# Edits to a minibinder against a DinI family protein

The binder covered a largely nonpolar surface of its target, a DinI family protein, where strands met helices beside an acidic loop. The binder was a helical miniprotein of 92 residues that reached this surface with its first two helices and the loop between them. All structures and changes in binding described here came from computation, and none was measured.

Target sequence: MLRIDIIFSSNQKGMMPPGIFEALEKEIDRKLRAQYQDMNVRIAWGTNASMSATGGKNDKDNKKVKEILQEIMEDDGWIPEVEGASDDVEYFDK

Starting binder sequence: SFEDEVKEIGLEAFSLVLKTSPLEVVAKALASKILLLPALREYKRARKKGRNTKRVLRKVTSSFRALAENIPNKRDRRRLERKFERALRRFQ

Co-folded model of the target and the binder:
């Protein structure tokens, strides 16, 4: 069983965009659930930041999971916008 | 633009951490990236609307420095910090 555990430091709790845990969990599901149907994802606050991915079948499988996690973490499209963010074009920006 | 240039610098910084660090350091760096990218969007919006950008620029700067702090190689960290400072001077 693939297990992905992500702990963010609780001292950053008030600074993170609302819904960040759900957004990250959804993105992990989107990229990995088809290949790893028996996957457990836990994202939580804790004292020290950490991340682990365990339970891959072999070294090749673990490398593939890490590569997909790299894709997720390098992409910014899943990160929620702060309140007031917009795609509006402002005509006063002449 | 400033925000595009800083985004590229920040993504390079994160990639260096991801390639060189144990997962716990990556988690810290990811948190910093999650703070940086929305701050850059906020900066772009404030700039386009002609609003004061000083407060948001401080968010961008602190977020970038927190991200870069996780780069273990001092030479790489200094190089990216210099790129960020150069972008500040050019656009600010």
């Amino acid at each position: 069983m693939l297990r992905i555990d992500i702990i963010f430091s609780s001292n950053q709790k008030g600074m993170m965009p609302p819904g960040i845990f759900e957004a990250l969990e959804k993105e992990i599901d989107r990229k990995l659930r088809a290949q790893y149907q028996d996957m457990n994802v836990r994202i939580a606050w804790g004292t020290n930041a950490s991340m682990s991915a365990t339970g891959g079948k072999n070294d090749k499988d673990n490398k593939k999971v890490k590569e997909i996690l790299q894709e997720i973490m390098e992409d910014d499209g899943w990160i929620p916008e702060v309140e007031g963010a917009s795609d509006d074009v402002e005509y006063f920006d002449k | 633009s400033f925000e595009d240039e800083v985004k590229e610098i920040g993504l390079e910084a994160f990639s260096l951490v991801l390639k060189t660090s144990p997962l716990e350091v990556v988690a810290k760096a990811l948190a910093s990236k999650i703070l940086l990218l929305p701050a850059l969007r906020e900066y772009k919006r404030a700039r386009k609307k002609g609003r004061n950008t000083k407060r948001v620029l401080r968010k961008v700067t602190s977020s970038f420095r927190a991200l870069a702090e996780n780069i273990p190689n001092k030479r790489d960290r200094r190089r990216l910090e210099r790129k960020f400072e150069r972008a500040l001077r050019r656009f600010q």

Every edit was made in the binder. Each mutant was compared with the parent sequence, meaning the best design at that point, and its edits were carried forward only where stated.

## L30V

Binder Leu30, in helix 2, rested against target Phe8 and Met73. Replacing it with valine was predicted to impair binding. The mutant could not be placed reliably on the target, so its contacts were unknown. Valine is shorter and less favorable in a helix, and either property may have mattered.

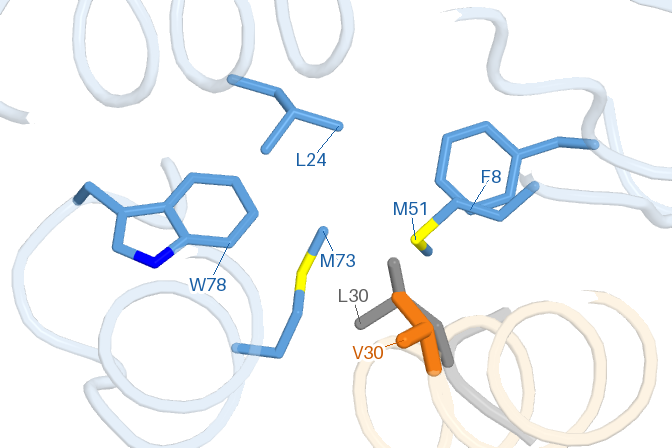
The L30V site with target Phe8, Met51 and Met73, showing the old side chain in gray, the new one in orange and target residues in blue. Only one of the repeated predictions is pictured each time, with dashes for its possible hydrogen bonds; some don't hold up in repeat predictions, and the text doesn't count them.

## L35D

Aspartate replaced Leu35, a helix 2 residue that lay against target Met15 and Met16. Computed binding went down. Asp35 still touched Met15 but no longer reached Met16, and its short, charged side chain was probably a poor partner for these nonpolar methionines.

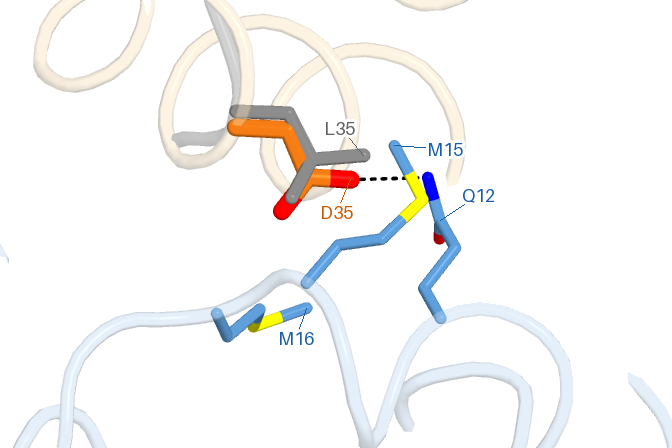
L35D beside target Gln12, Met15 and Met16.

## T20Q/A46L

This mutant changed Thr20 in helix 1 and Ala46 in helix 2, neither of which had a consistent contact with the target. The modelled interaction became much stronger, and the mutant became the parent sequence.

Neither new side chain engaged the target steadily. Elsewhere, binder Leu23 reached target Lys66, binder Arg45 reached target Glu83, and the backbones of binder Glu24 and target Met51 formed a hydrogen bond. The effect may have been indirect, through helix stability or packing within the binder, and could not be assigned to either edit alone.

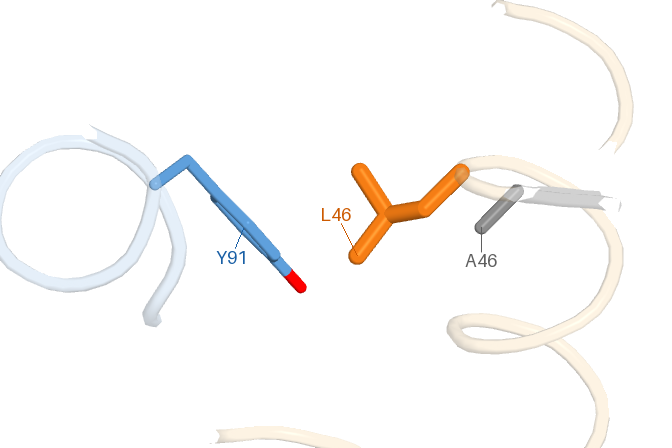
The A46L edit, drawn with target Tyr91.

## L30A

Binder Leu30, which contacted target Phe8 and Met73, was cut back to alanine. This edit was predicted to be strongly deleterious. Ala30 kept Met73 but lost Phe8, and other losses included the hydrogen bond from binder Ser15 to target Glu74. Together with the valine result, this suggested that the position needed leucine's reach to span the nonpolar patch.

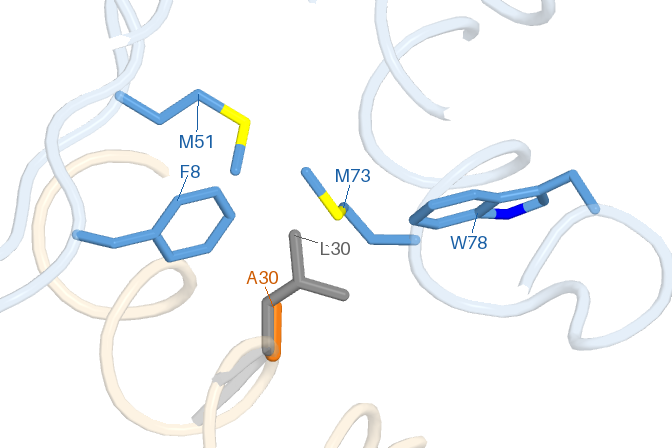
L30A among target Phe8, Met51, Met73 and Trp78.

## R51L

Leucine replaced binder Arg51, a loop residue that only grazed target Tyr91 and Asp93. Computed binding was essentially unchanged. Leu51 had no persistent target contact, suggesting that the arginine's glancing contacts had contributed little.

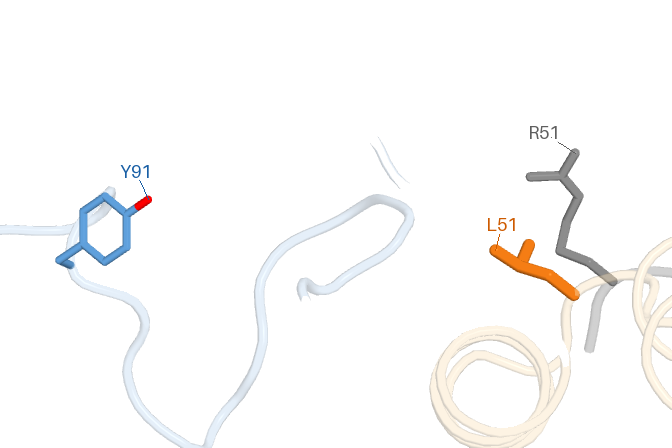
The R51L site, with target Tyr91.

## L18R

In helix 1, Leu18 lay against target Gln70 and Glu74 and was changed to arginine. The mutant came out far behind in the prediction. Arg18 kept both contacts and added a salt bridge to Glu74, but the hydrogen bonds from binder Ser15 to target Glu74 and from binder Glu24 to target Met51 disappeared. The new charge pair apparently did not repay the disturbance caused by a long, polar side chain.

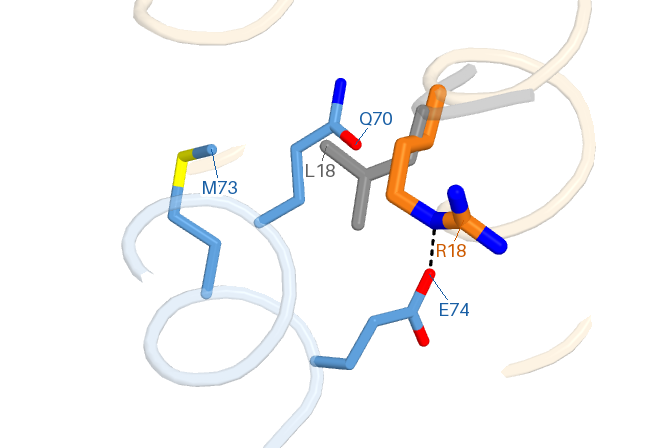
L18R facing target Gln70, Met73 and Glu74.

## A27W/R45L

Both edits fell in helix 2. Binder Ala27 sat against target Ala49, Ser50 and Met51, while binder Arg45 touched target Glu83 and formed a salt bridge with target Asp87. Computed binding fell sharply.

Trp27 reached further, to target Ile6, Phe8, Leu24 and Met73, but the binder shifted, losing its backbone hydrogen bond to target Met51 and the contact between its Leu30 and target Phe8. Leu45 kept neither of the arginine's contacts. The large ring may have wedged the binder out of position, although the lost salt bridge could also have contributed.

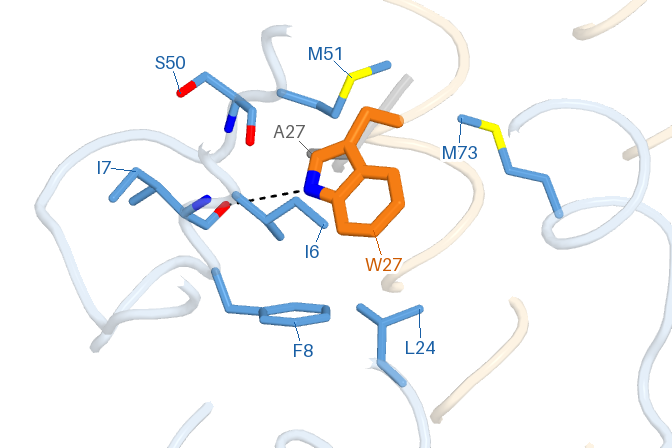
A27W with target residues including Ile6, Phe8, Ser50, Met51 and Met73.

## K28E/R51H

Binder Lys28, in helix 2, brushed target Ala49, and binder Arg51 lightly touched target Tyr91 and Asp93. Changing them to glutamate and histidine was predicted to improve binding, and both edits entered the parent sequence.

Glu28 remained in marginal contact, and His51 had no steady partner. The binder settled differently, with its Leu11, Phe14 and Leu18 gaining contacts to target Glu74, Leu69 and Lys66, respectively, while other helix 1 contacts to Glu74 were lost. Reduced positive charge may have favored this arrangement, but the edited residues' own contacts did not explain the gain, and neither edit was tested alone.

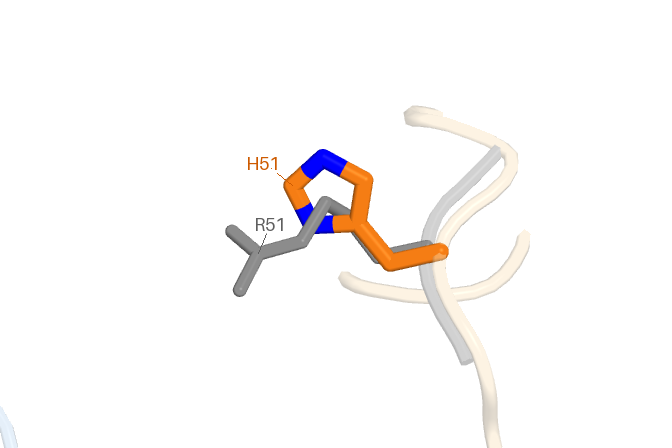
The R51H edit, with the old binder overlaid on the new pose and no target residue near enough to draw.

## V26Y

Tyrosine replaced Val26, which touched target Met51 from the start of helix 2. The modelled interaction became weaker. Tyr26 instead contacted target Gln70 and Met73, with a hydrogen bond to Gln70. The binder moved, and its Lys7 lost a salt bridge to target Asp76. The ring was probably too large for the existing arrangement.

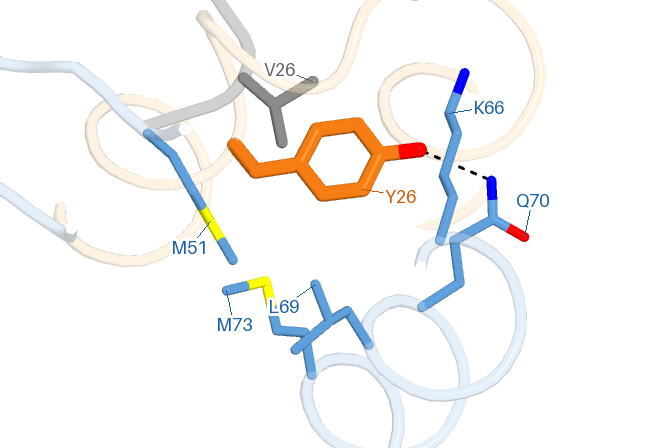
V26Y near target Met51, Gln70 and Met73.

## R55K

Arg55, in binder helix 3, made only a faint contact with target Asp88. Its replacement by lysine was predicted to be neutral. Lys55 made no lasting target contact, and a swap that preserved charge at the periphery presumably mattered little.

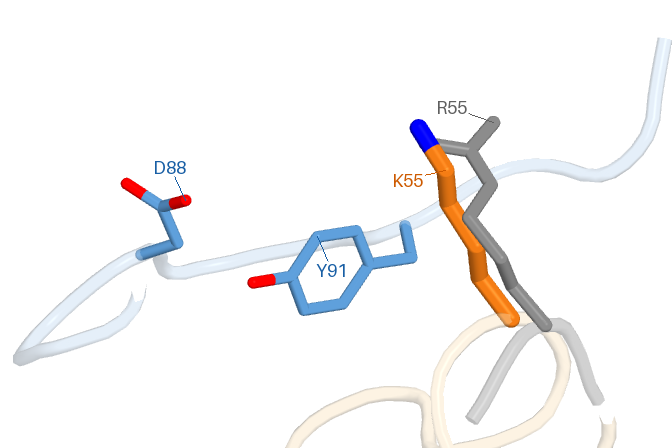
R55K, shown with target Asp88 and Tyr91.

## A31P

Proline was introduced at Ala31, which faced target Phe8 from within helix 2. Predicted binding was severely impaired, and no dependable model of the complex emerged. Proline lacks the backbone amide hydrogen that helical hydrogen bonding requires, so it probably distorted the helix that carried much of the interface.

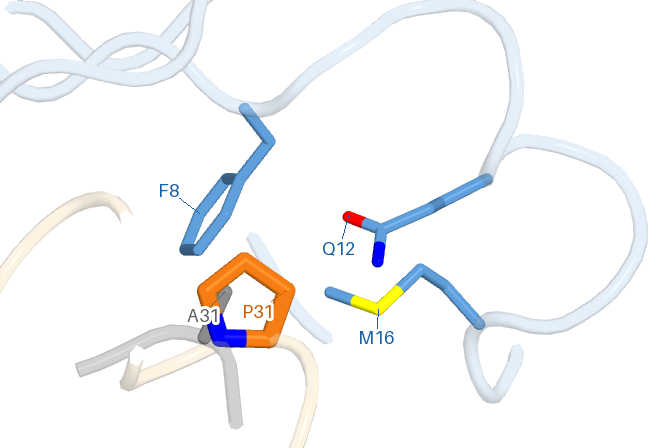
The A31P site beside target Phe8, Gln12 and Met16.

## L23V/V26M

These edits shortened binder Leu23, a loop residue nestled among target Met51, Ala53, Asn62, Val65 and Lys66, and lengthened binder Val26, which touched target Met51. Computed binding dropped steeply.

Val23 retained only Met51, whereas Met26 extended to target Lys66, Leu69, Gln70 and Met73, and the binder changed position. An underfilled pocket at position 23, crowding at position 26, or both could have been responsible.

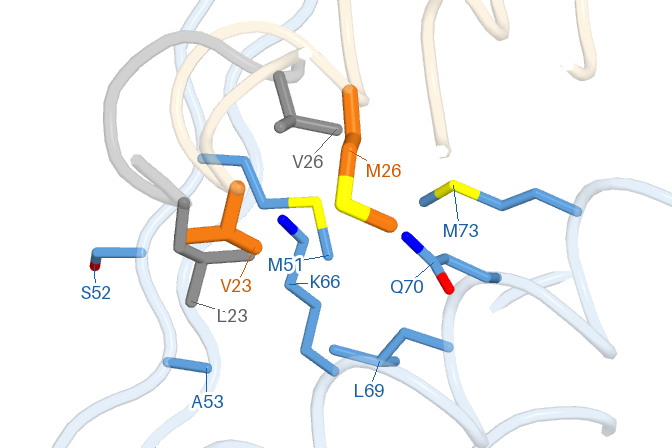
L23V/V26M with target residues including Met51, Ala53, Lys66 and Met73.

## V26H/A31L

Two small helix 2 residues were enlarged: Val26, next to target Met51, and Ala31, next to target Phe8. In the prediction, this pair finished far behind the parent sequence.

His26 added contacts with target Gln70 and Met73, and Leu31 with target Gln12 and Met16. However, the binder shifted and gave up the helix 1 contacts gained with K28E/R51H. Extra bulk probably displaced it, although the share of each edit was unresolved.

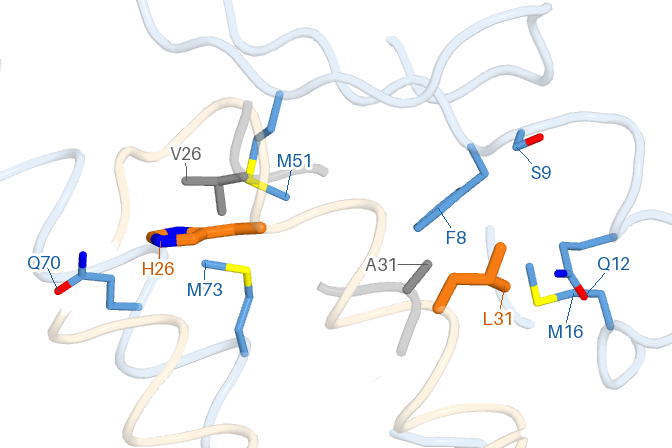
V26H/A31L with target Phe8, Gln12, Met16, Met51, Gln70 and Met73.

## L23K

Binder Leu23, in the pocket lined by target Met51, Ala53, Asn62, Val65 and Lys66, was changed to lysine. The modelled interaction became much weaker. Lys23 touched only Met51, and binder Glu24 lost its backbone hydrogen bond to that residue. A charged group was probably unsuited to this partly nonpolar pocket, particularly near the like charge of target Lys66.

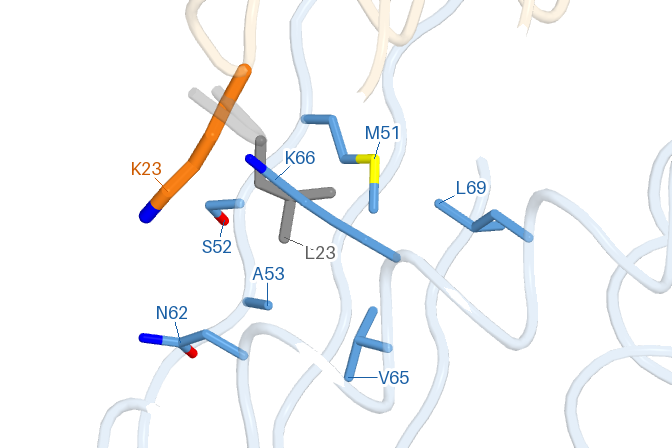
L23K near target Met51, Ala53, Asn62, Val65 and Lys66.

## K33M

Methionine replaced Lys33, a helix 2 residue that leaned on target Met73. The edit was predicted to be beneficial and was kept in the parent sequence.

Met33 contacted the same methionine. Binder Leu11 also reached target Met73, binder Leu30 reached target Leu69, and binder Lys7 gained a hydrogen bond to the backbone of target Glu74. Methionine likely preserved lysine's long, flexible shape while removing a charge from the edge of a nonpolar cluster.

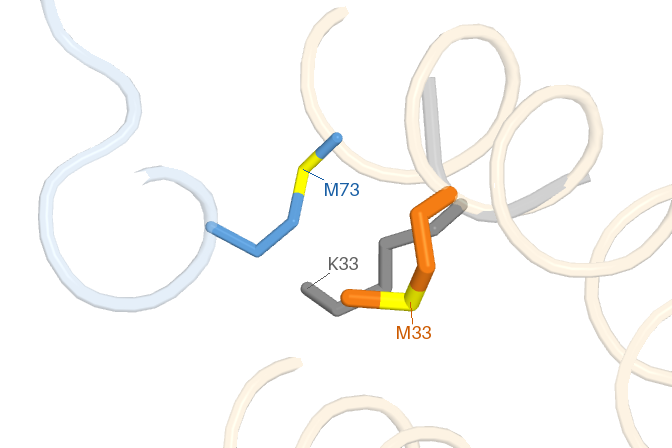
K33M next to target Met73.

## S21A/L23R

Both edits lay in the binder's first loop. Ser21 made a backbone hydrogen bond with target Lys66, and Leu23 contacted target Met51, Asn62, Val65 and Lys66. Together the edits lowered computed binding.

Ala21 had no stable contact, and Arg23 traded packing for hydrogen bonds to target Asn62 and the backbone of target Ala53. As with L23K, binder Glu24 lost its backbone bond to target Met51. Polar contacts seemed a poor substitute for leucine's fit, though S21A may have shared in the loss.

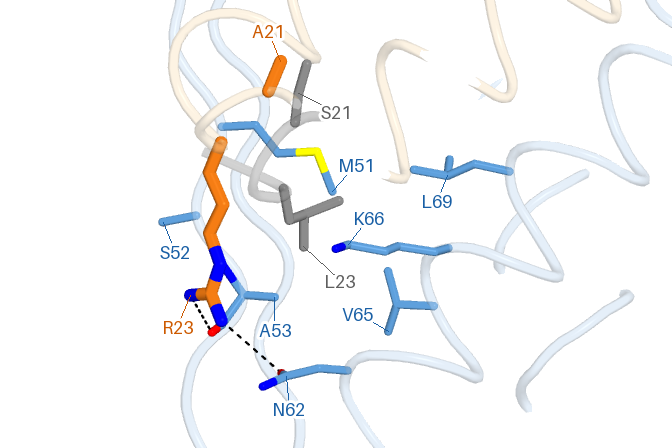
S21A/L23R with target residues including Met51, Ala53, Asn62 and Lys66.

## V26I

Binder Val26, still against target Met51, was changed to isoleucine. The mutant came out about level with the parent sequence in the prediction and was not retained. Ile26 kept the same partner, although binder Ala27 lost touch with it. The site apparently tolerated a small increase in size when the side chain stayed branched and aliphatic.

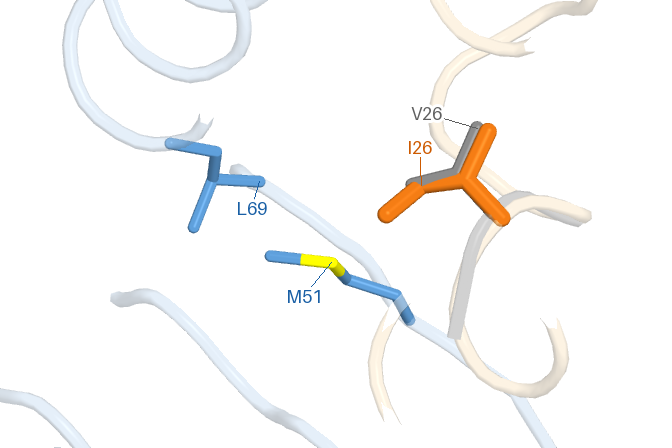
V26I beside target Met51 and Leu69.

## The design carrying T20Q/K28E/K33M/A46L/R51H

The best design overall combined these five edits. It came out far ahead of the starting design in the prediction, and its interface was modelled with confidence.

Final binder sequence: SFEDEVKEIGLEAFSLVLKQSPLEVVAEALASMILLLPALREYKRLRKKGHNTKRVLRKVTSSFRALAENIPNKRDRRRLERKFERALRRFQ

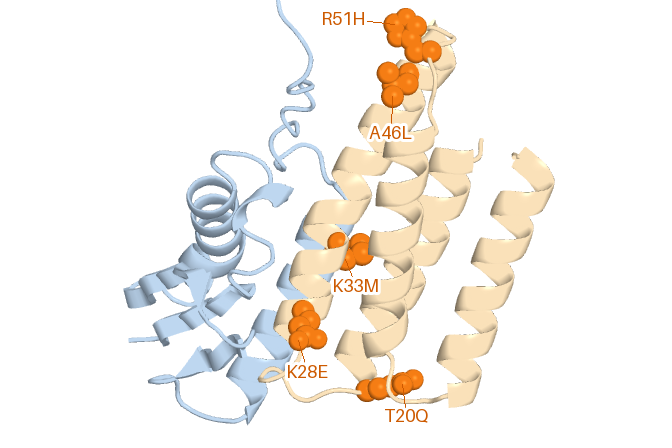
The whole final complex, with the target in pale blue, the binder in pale orange and side chains that differ from the start as orange spheres.

## What the predictions favored

The predictions favored a nonpolar face on binder helix 2, with leucine at position 30 spanning target Phe8 and Met73, methionine at 33 beside target Met73, and leucine at 35 against target Met15 and Met16. Leucine was also preferred at binder position 18, against the target helix, and at 23, in the pocket by target Met51 and Val65. Valine or isoleucine suited position 26. Alanine appeared suitable at 27 and 31, although bulky replacements there were tested only alongside other edits.

Around this core, binder Glu24 paired with the backbone of target Met51, and binder Lys7, Arg41 and Arg45 supplied salt bridges to the acidic loop at target Asp76 and Glu81. Binder Leu11, Phe14, Ile34, Leu37 and Pro38 added nonpolar contacts but were never varied. Positions with little direct contact also mattered, as the predicted gains from T20Q/A46L and K28E/R51H showed.

The predictions argued against charged side chains at binder positions 18, 23 and 35, shorter ones at 30, proline at 31, and bulk where helix 2 lay close to the target. They favored side chains that fitted the available space over larger ones that gained contacts of their own at the expense of the surrounding interface.